Binder edits against a Streptomyces crystallin domain protein

The target is a beta/gamma crystallin domain-containing protein from Streptomyces, possibly just one domain of it.

Target sequence: MTSAALLTSLSLGATSASAINGVDCGPAEFLKLQVHDGAWGFEWCFANAGEYPFATILWATKIETGNNRVQWFGDGRWQPAQPIEKWTTFTWPNYPGGVRIDRIRIL

Starting minibinder: MKELIRAMKNILKAAVKEYKKYEDYEKPKVILGKDKDGKYVIKIRDDSKGGIMIFKLKSEKEAREVYNILKNDEEVKELGVDFEKEVEDN

Co-folded model of the target and the binder:
Amino acid sequence: MTSAALLTSLSLGATSASAINGVDCGPAEFLKLQVHDGAWGFEWCFANAGEYPFATILWATKIETGNNRVQWFGDGRWQPAQPIEKWTTFTWPNYPGGVRIDRIRIL
Amino acid sequence: MKELIRAMKNILKAAVKEYKKYEDYEKPKVILGKDKDGKYVIKIRDDSKGGIMIFKLKSEKEAREVYNILKNDEEVKELGVDFEKEVEDN
Repeated sequence: MTSAALLTSLSLGATSASAINGVDCGPAEFLKLQVHDGAWGFEWCFANAGEYPFATILWATKIETGNNRVQWFGDGRWQPAQPIEKWTTFTWPNYPGGVRIDRIRIL
Repeated sequence: MKELIRAMKNILKAAVKEYKKYEDYEKPKVILGKDKDGKYVIKIRDDSKGGIMIFKLKSEKEAREVYNILKNDEEVKELGVDFEKEVEDN
């Protein structure tokens, strides 16, 4: 009998070893969001599959997917229903100030 | 090119289904247009708050081929989405 089962209780790392994470914005293959928090706009880039919840209220004006398939969570749902494809620019023309985004997902 | 067309058809199918759930959402649309740099693109309005997916193609010829393939596709025709050109016929 081994204690490997107890170490597998730490399998959080194993089950999410490729979890979505922030990365430097430069390489085009990364997911890139254009967002703002009030008057402060910035780019935020992500790599690896997973779901990233935002801790503050953010407004997204553009998604550039890079080498990723992407959904965003807003208004209580993941959208669009069919994920945004790789190498795609996504915007909301009817919302020039952006949409409130609560989470981003790389599939 | 076949993978891209399949993806766009799946986007249109899902968008048509989803927009009907919301009374004020705009019907999905396929647009042959240009981006801010003058490159030919296909734009698809989807079910995401009137969001626009912008697909950059390798050339004007490819963009027009993709547009015409979608416009003439029997499954896409049955979806009843609008087709628009922001650019001149060629």

All structures and outcomes here are computed rather than measured, with each effect judged by comparing predicted interfaces.

Problem: Each trial is compared with the best design so far, the baseline, which begins as the starting minibinder. What does Y22W do in one of the binder's loops?

Solution: Predicted binding stays about the same, and the baseline stands. Tyrosine lies against the target's R77 and hydrogen-bonds to it. Tryptophan keeps the contact without the bond, so that bond appears dispensable, at least with this larger ring.

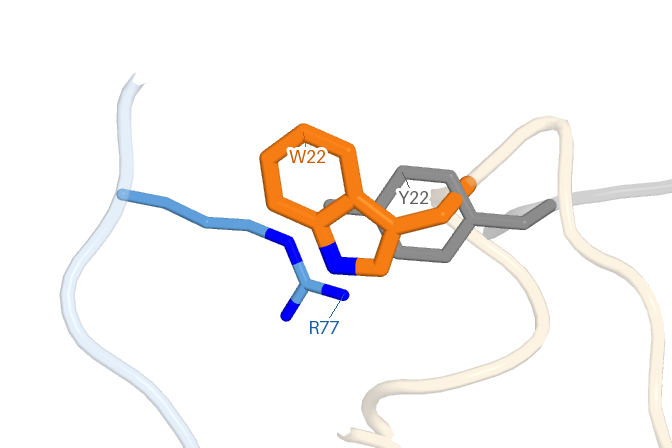
Y22W beside the target's R77, with the old side chain in gray, the new one in orange and target residues in blue. Each close-up shows one of several predicted models, with close polar atoms joined by dashes; some don't hold up in repeat predictions, and the text doesn't count them.

Problem: How does the binder respond to K49E, a charge reversal in another loop?

Solution: It is predicted to bind much more weakly. The lysine rests against the target's W72, Y95 and V99 and forms a salt bridge with D75. Glutamate yields no reliable binding pose, plausibly because it brings a negative charge to a site that pairs with a positive one.

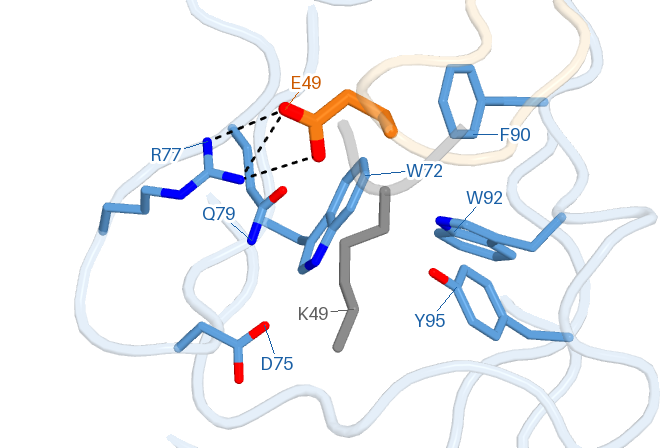
K49E with target residues W72, D75, R77, Q79, F90, W92 and Y95.

Problem: Further along that loop, what follows from G51F?

Solution: The modelled interface deteriorates sharply. Glycine only grazes the target's F90, T91 and W92, and with phenylalanine the binder cannot be placed with confidence. The ring may lack room, or the loop may need backbone angles that glycine adopts most easily.

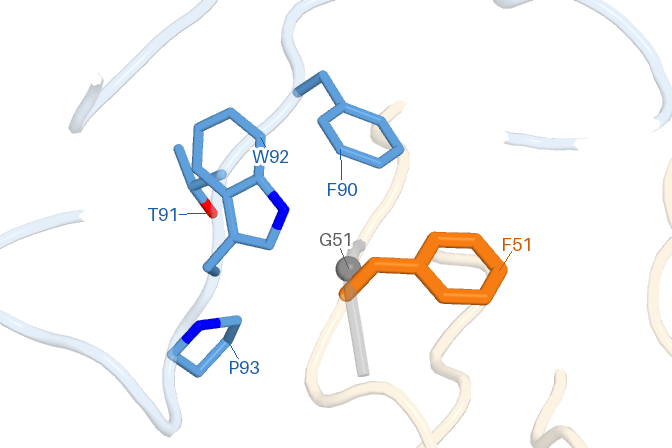
G51F laid onto the baseline's pose, near target residues F90, T91, W92 and P93.

Problem: What happens with K49I, which puts a branched hydrocarbon in the loop?

Solution: The predicted effect is strongly negative, and the pose becomes uncertain. Isoleucine could in principle suit the target's W72, Y95 and V99, but it is shorter than lysine and cannot form the salt bridge to D75.

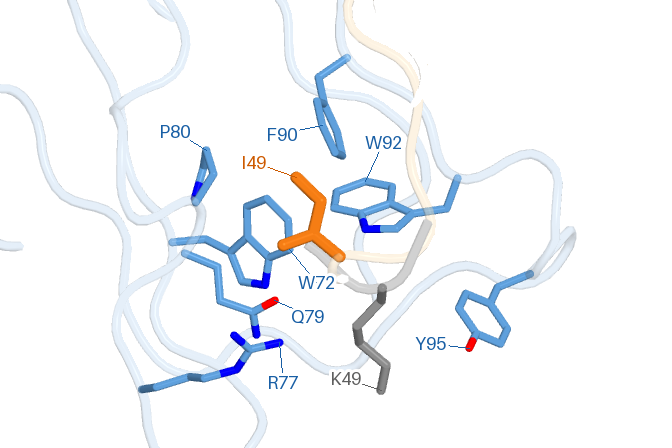
K49I with target residues W72, R77, Q79, P80, F90, W92 and Y95.

Problem: Methionine is long and flexible, much like lysine. How does K49M fare?

Solution: It is predicted to bind far worse, with no dependable pose. Since a similar shape is not enough, the likely explanation for every substitution tried here is the loss of the positive charge facing the target's D75.

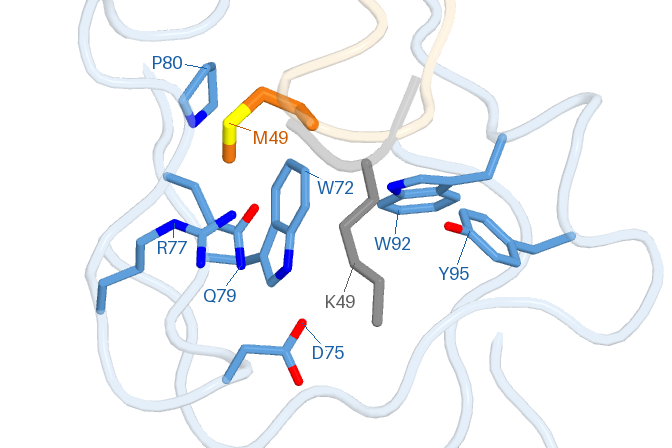
K49M with target residues W72, D75, R77, Q79, P80, W92 and Y95.

Problem: What is the effect of Y22F, which removes only a hydroxyl from the binder?

Solution: The edit is computed to be unfavorable, and the binder's placement becomes doubtful. Phenylalanine cannot make tyrosine's hydrogen bond to the target's R77, but tryptophan lost that bond at no evident cost. The contacts alone do not explain the difference.

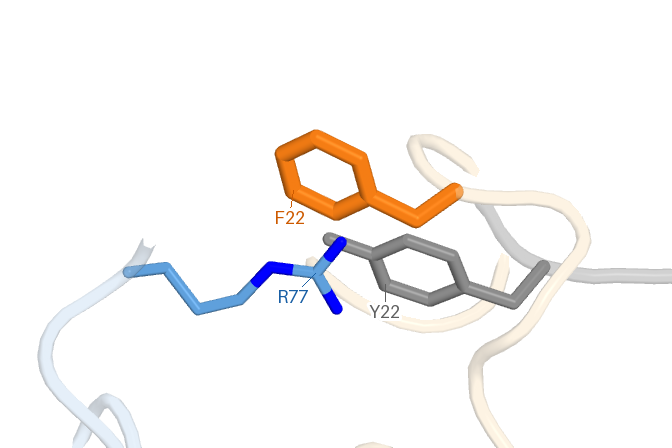
Y22F beside the target's R77.

Problem: In the binder's third strand, what does I52T do?

Solution: The design is predicted to bind much more weakly. Isoleucine pairs its backbone with the target's T91 while its side chain leans on P93. Threonine is well suited to strands, yet no trustworthy pose emerges, suggesting that the larger, nonpolar side chain matters too.

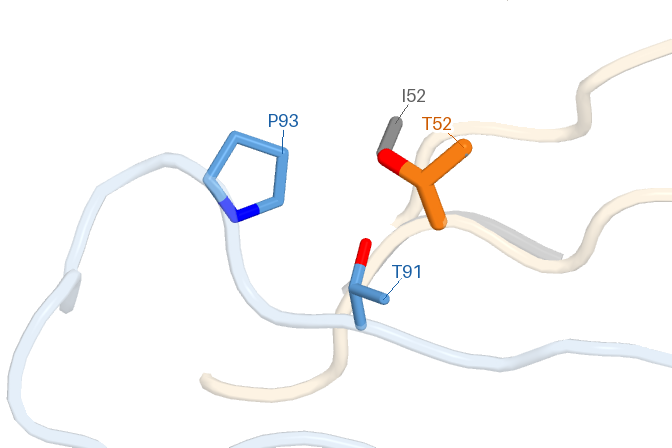
I52T laid onto the baseline's pose, with target residues T91 and P93.

Problem: I54V shortens a side chain in the same strand by one carbon. What is the result?

Solution: The predicted effect is negative. Isoleucine touches the target's T89, and their backbones are hydrogen-bonded. Valine leaves the pose unsettled, perhaps because a smaller side chain gives this strand pairing less support.

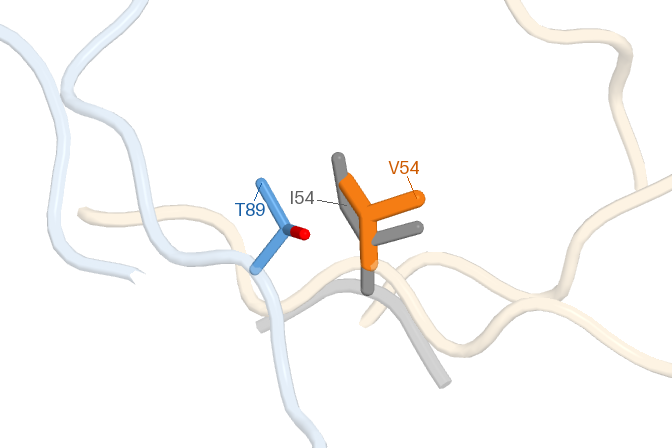
I54V next to the target's T89.

Problem: Back in the binder's loop, how does G51Y compare with the baseline?

Solution: It is predicted to bind far worse. Glycine's faint contact with the target's F90, T91 and W92 gives way to an unreliable pose, as with phenylalanine. A hydroxyl on the ring seems to do nothing to relieve crowding or backbone strain.

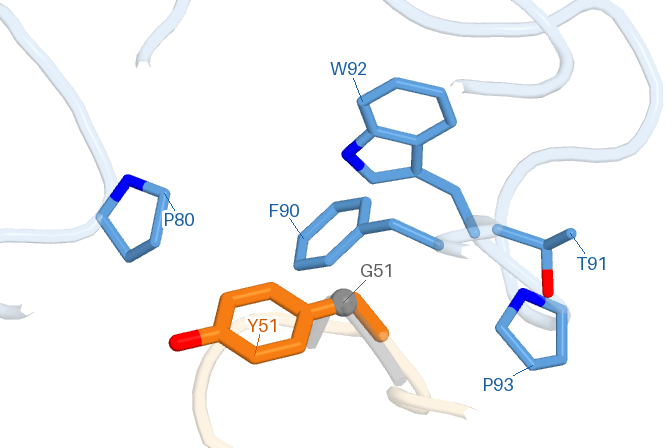
G51Y with target residues P80, F90, T91, W92 and P93.

Problem: What comes of S48E in that same loop?

Solution: The modelled interface deteriorates greatly. Serine nestles against the target's Q79 and P80, hydrogen-bonds to W72 and Q79, and reaches W92 through its backbone. Glutamate gives no credible pose and is probably too long and too charged for this snug site.

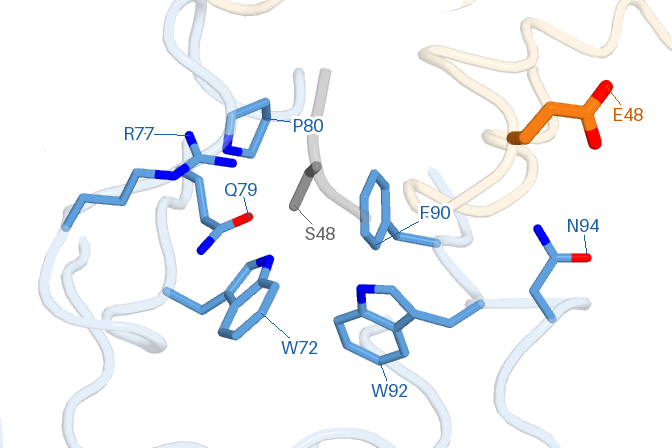
S48E laid onto the baseline's pose, among target residues W72, R77, Q79, P80, F90, W92 and N94.

Problem: How does M53A, in the binder's third strand, affect the design?

Solution: It is computed to be highly unfavorable. Methionine stretches across the target's P80, I84, T88 and F90, a largely nonpolar patch. Alanine presumably leaves that patch uncovered, and the binder no longer settles into a clear position.

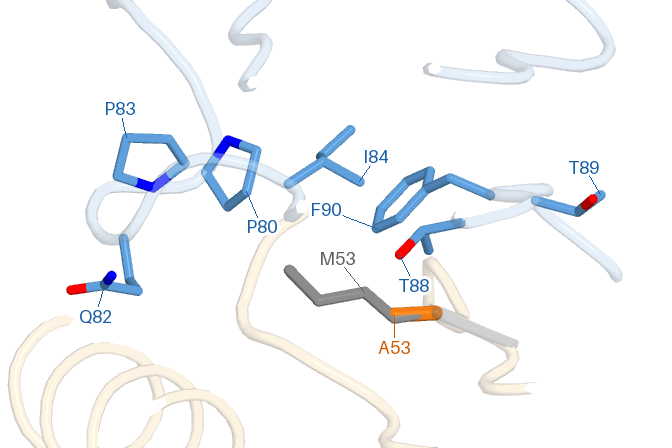
M53A with target residues P80, Q82, P83, I84, T88, T89 and F90.

Problem: What does the binder's loop make of a nonaromatic side chain, G51L?

Solution: The variant is predicted to bind worse, though the drop is smaller than with the rings. Its pose is again uncertain. Every replacement tried fits the idea that glycine's small size or flexibility is needed beside the target's F90, T91 and W92.

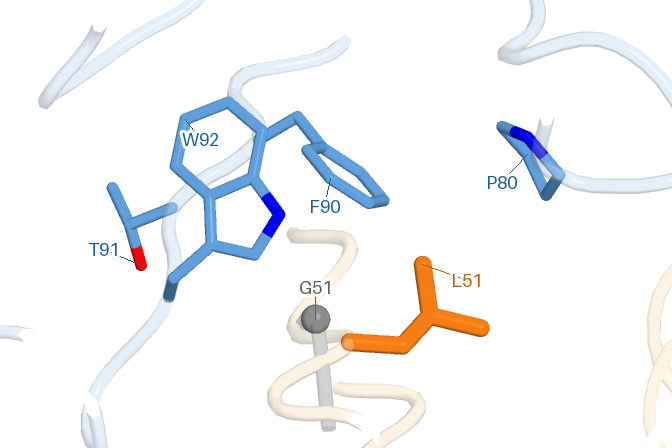
G51L laid onto the baseline's pose, near target residues P80, F90, T91 and W92.

Problem: Moving to the binder's first helix, what does E18W do?

Solution: Binding is predicted to be weaker. Glutamate sits against the target's A81, and tryptophan leaves no well-defined pose. Its bulk may fit poorly, or the negative charge may be missed near the target's R77.

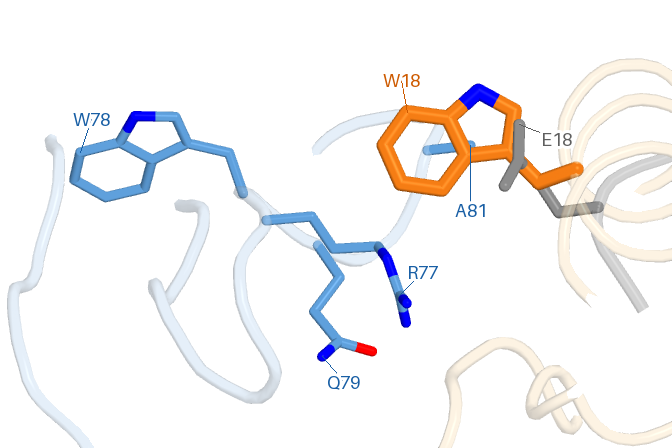
E18W with target residues R77, W78, Q79 and A81.

Problem: R6E reverses a charge near the start of that helix. What follows?

Solution: The design is predicted to bind better, and it becomes the baseline. Neither arginine nor glutamate makes lasting contact with the target, so contacts do not explain the gain. An indirect effect is possible, since acidic residues often stabilize the beginning of a helix.

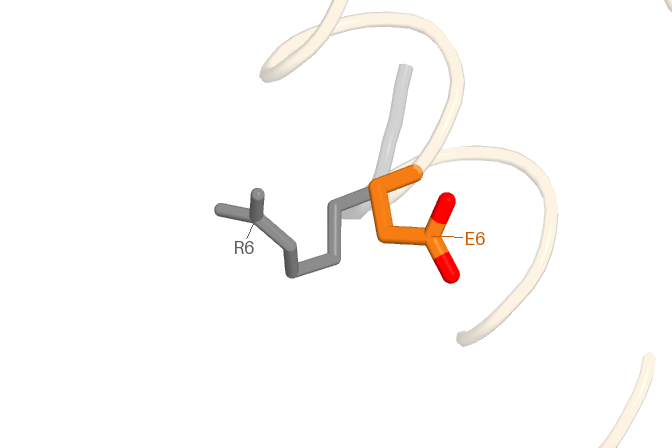
R6E, with no target residue close enough to be drawn.

Problem: With R6E in place, what does the neighboring edit A7I do?

Solution: The binder is predicted to bind much more tightly, and A7I joins the baseline. Alanine has no steady contact with the target, whereas isoleucine reaches E85, probably meeting the hydrocarbon part of its side chain.

Elsewhere, the binder's D47 gains a hydrogen bond to the target's W72 and contact with Q79, and the binder's S48 now touches the target's D75. The added bulk may therefore help seat the whole binder.

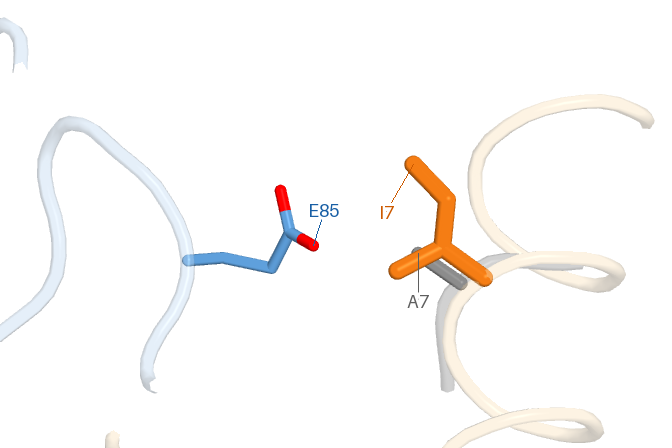
A7I beside the target's E85.

Problem: On the baseline carrying R6E+A7I, how does M53Q in the third strand fare?

Solution: The modelled interface improves, and the edit is carried forward. In this baseline, methionine touches the target's I84 and F90. Glutamine keeps those contacts and adds a hydrogen bond to the backbone of E85, while the binder's A14 comes against the target's Q82. Taken with the alanine result, this suggests that the site needs length and can also use a polar tip.

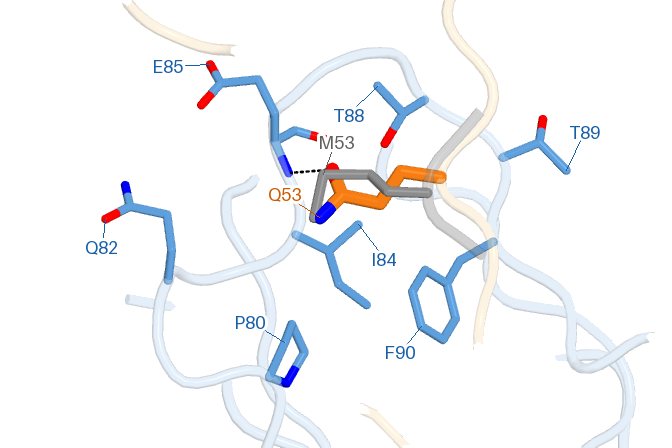
M53Q with target residues P80, Q82, I84, E85, T88, T89 and F90.

Problem: What does E18K, a charge reversal in the first helix, do to this baseline?

Solution: The predicted effect is negative. Where glutamate touches the target's A81, lysine instead puts a positive charge near R77. The binder's Y22 loses contact with R77 as well, and the easing of a like-charge approach between binder D24 and target D75 does not compensate. Repulsion is a likely contributor, and both replacements tried here are consistent with a preference for an acid.

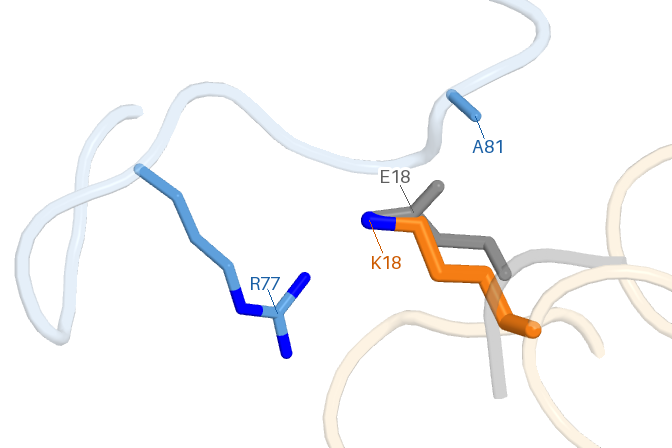
E18K with target residues R77 and A81.

Problem: What happens when I54G removes a side chain from the binder's third strand?

Solution: The design is predicted to bind far worse, with no convincing pose. Glycine cannot reproduce isoleucine's side-chain contact with the target's T89, and its flexibility may loosen the backbone pairing. As with valine, less bulk appears to mean less support.

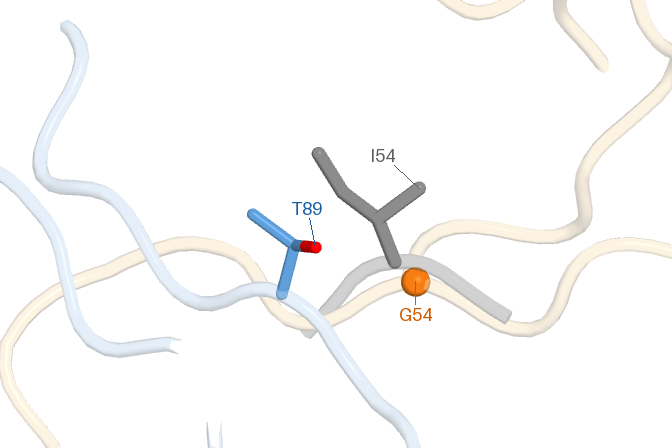
I54G laid onto the baseline's pose, next to the target's T89.

Problem: How does A14N, in the binder's first helix, compare with the baseline?

Solution: Predicted binding is essentially unchanged, so alanine stays. Asparagine keeps alanine's contact with the target's Q82 and adds a hydrogen bond to it. That bond may merely replace bonds to water, or be offset by asparagine's poorer fit in a helix.

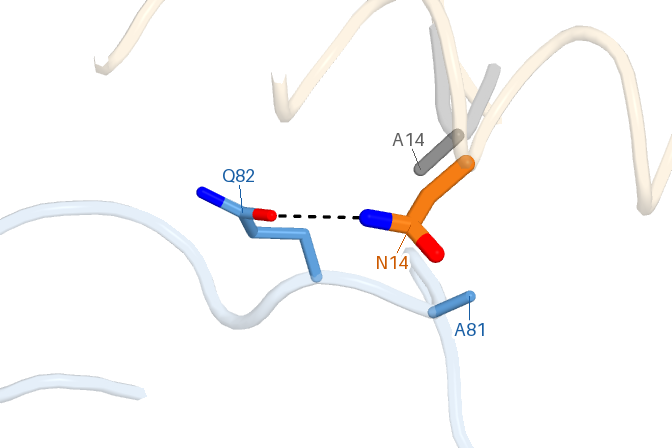
A14N with target residues A81 and Q82.

The best design overall carries R6E+A7I+M53Q. It is predicted to bind much more tightly than the starting minibinder, and its interface is modelled with confidence.

Final sequence: MKELIEIMKNILKAAVKEYKKYEDYEKPKVILGKDKDGKYVIKIRDDSKGGIQIFKLKSEKEAREVYNILKNDEEVKELGVDFEKEVEDN

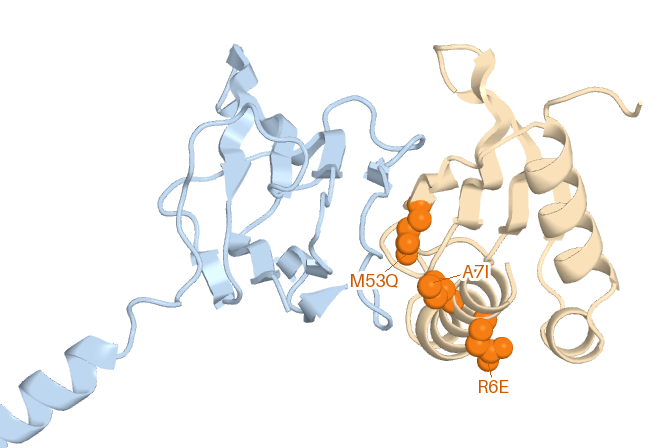
The final complex, with the target in pale blue, the binder in pale orange and the side chains that differ from the start as orange spheres.

The predictions favor a binder that pairs a strand with the target's T89 and T91. Isoleucine at binder positions 52 and 54 supports that pairing, and the smaller replacements tried there score against it. Between them, position 53 needs a side chain long enough to cover the target's I84 and F90, with glutamine preferred and also able to bond to the backbone of E85.

In the preceding loop, the predictions favor a small polar serine at binder position 48 against the target's Q79 and P80, lysine at 49 to pair with the target's D75, and glycine at 51. Removing the charge at 49, putting glutamate at 48 or adding bulk at 51 is predicted to weaken binding.

Along the binder's first helix, the models prefer isoleucine at 7 to reach the target's E85, glutamate at 18 near the target's A81 and R77, and glutamate at 6, outside the interface. Position 14 accepts alanine or asparagine, and loop position 22 accepts tyrosine or tryptophan. Phenylalanine at 22 and lysine or tryptophan at 18 are the choices the predictions would avoid beside the target's R77.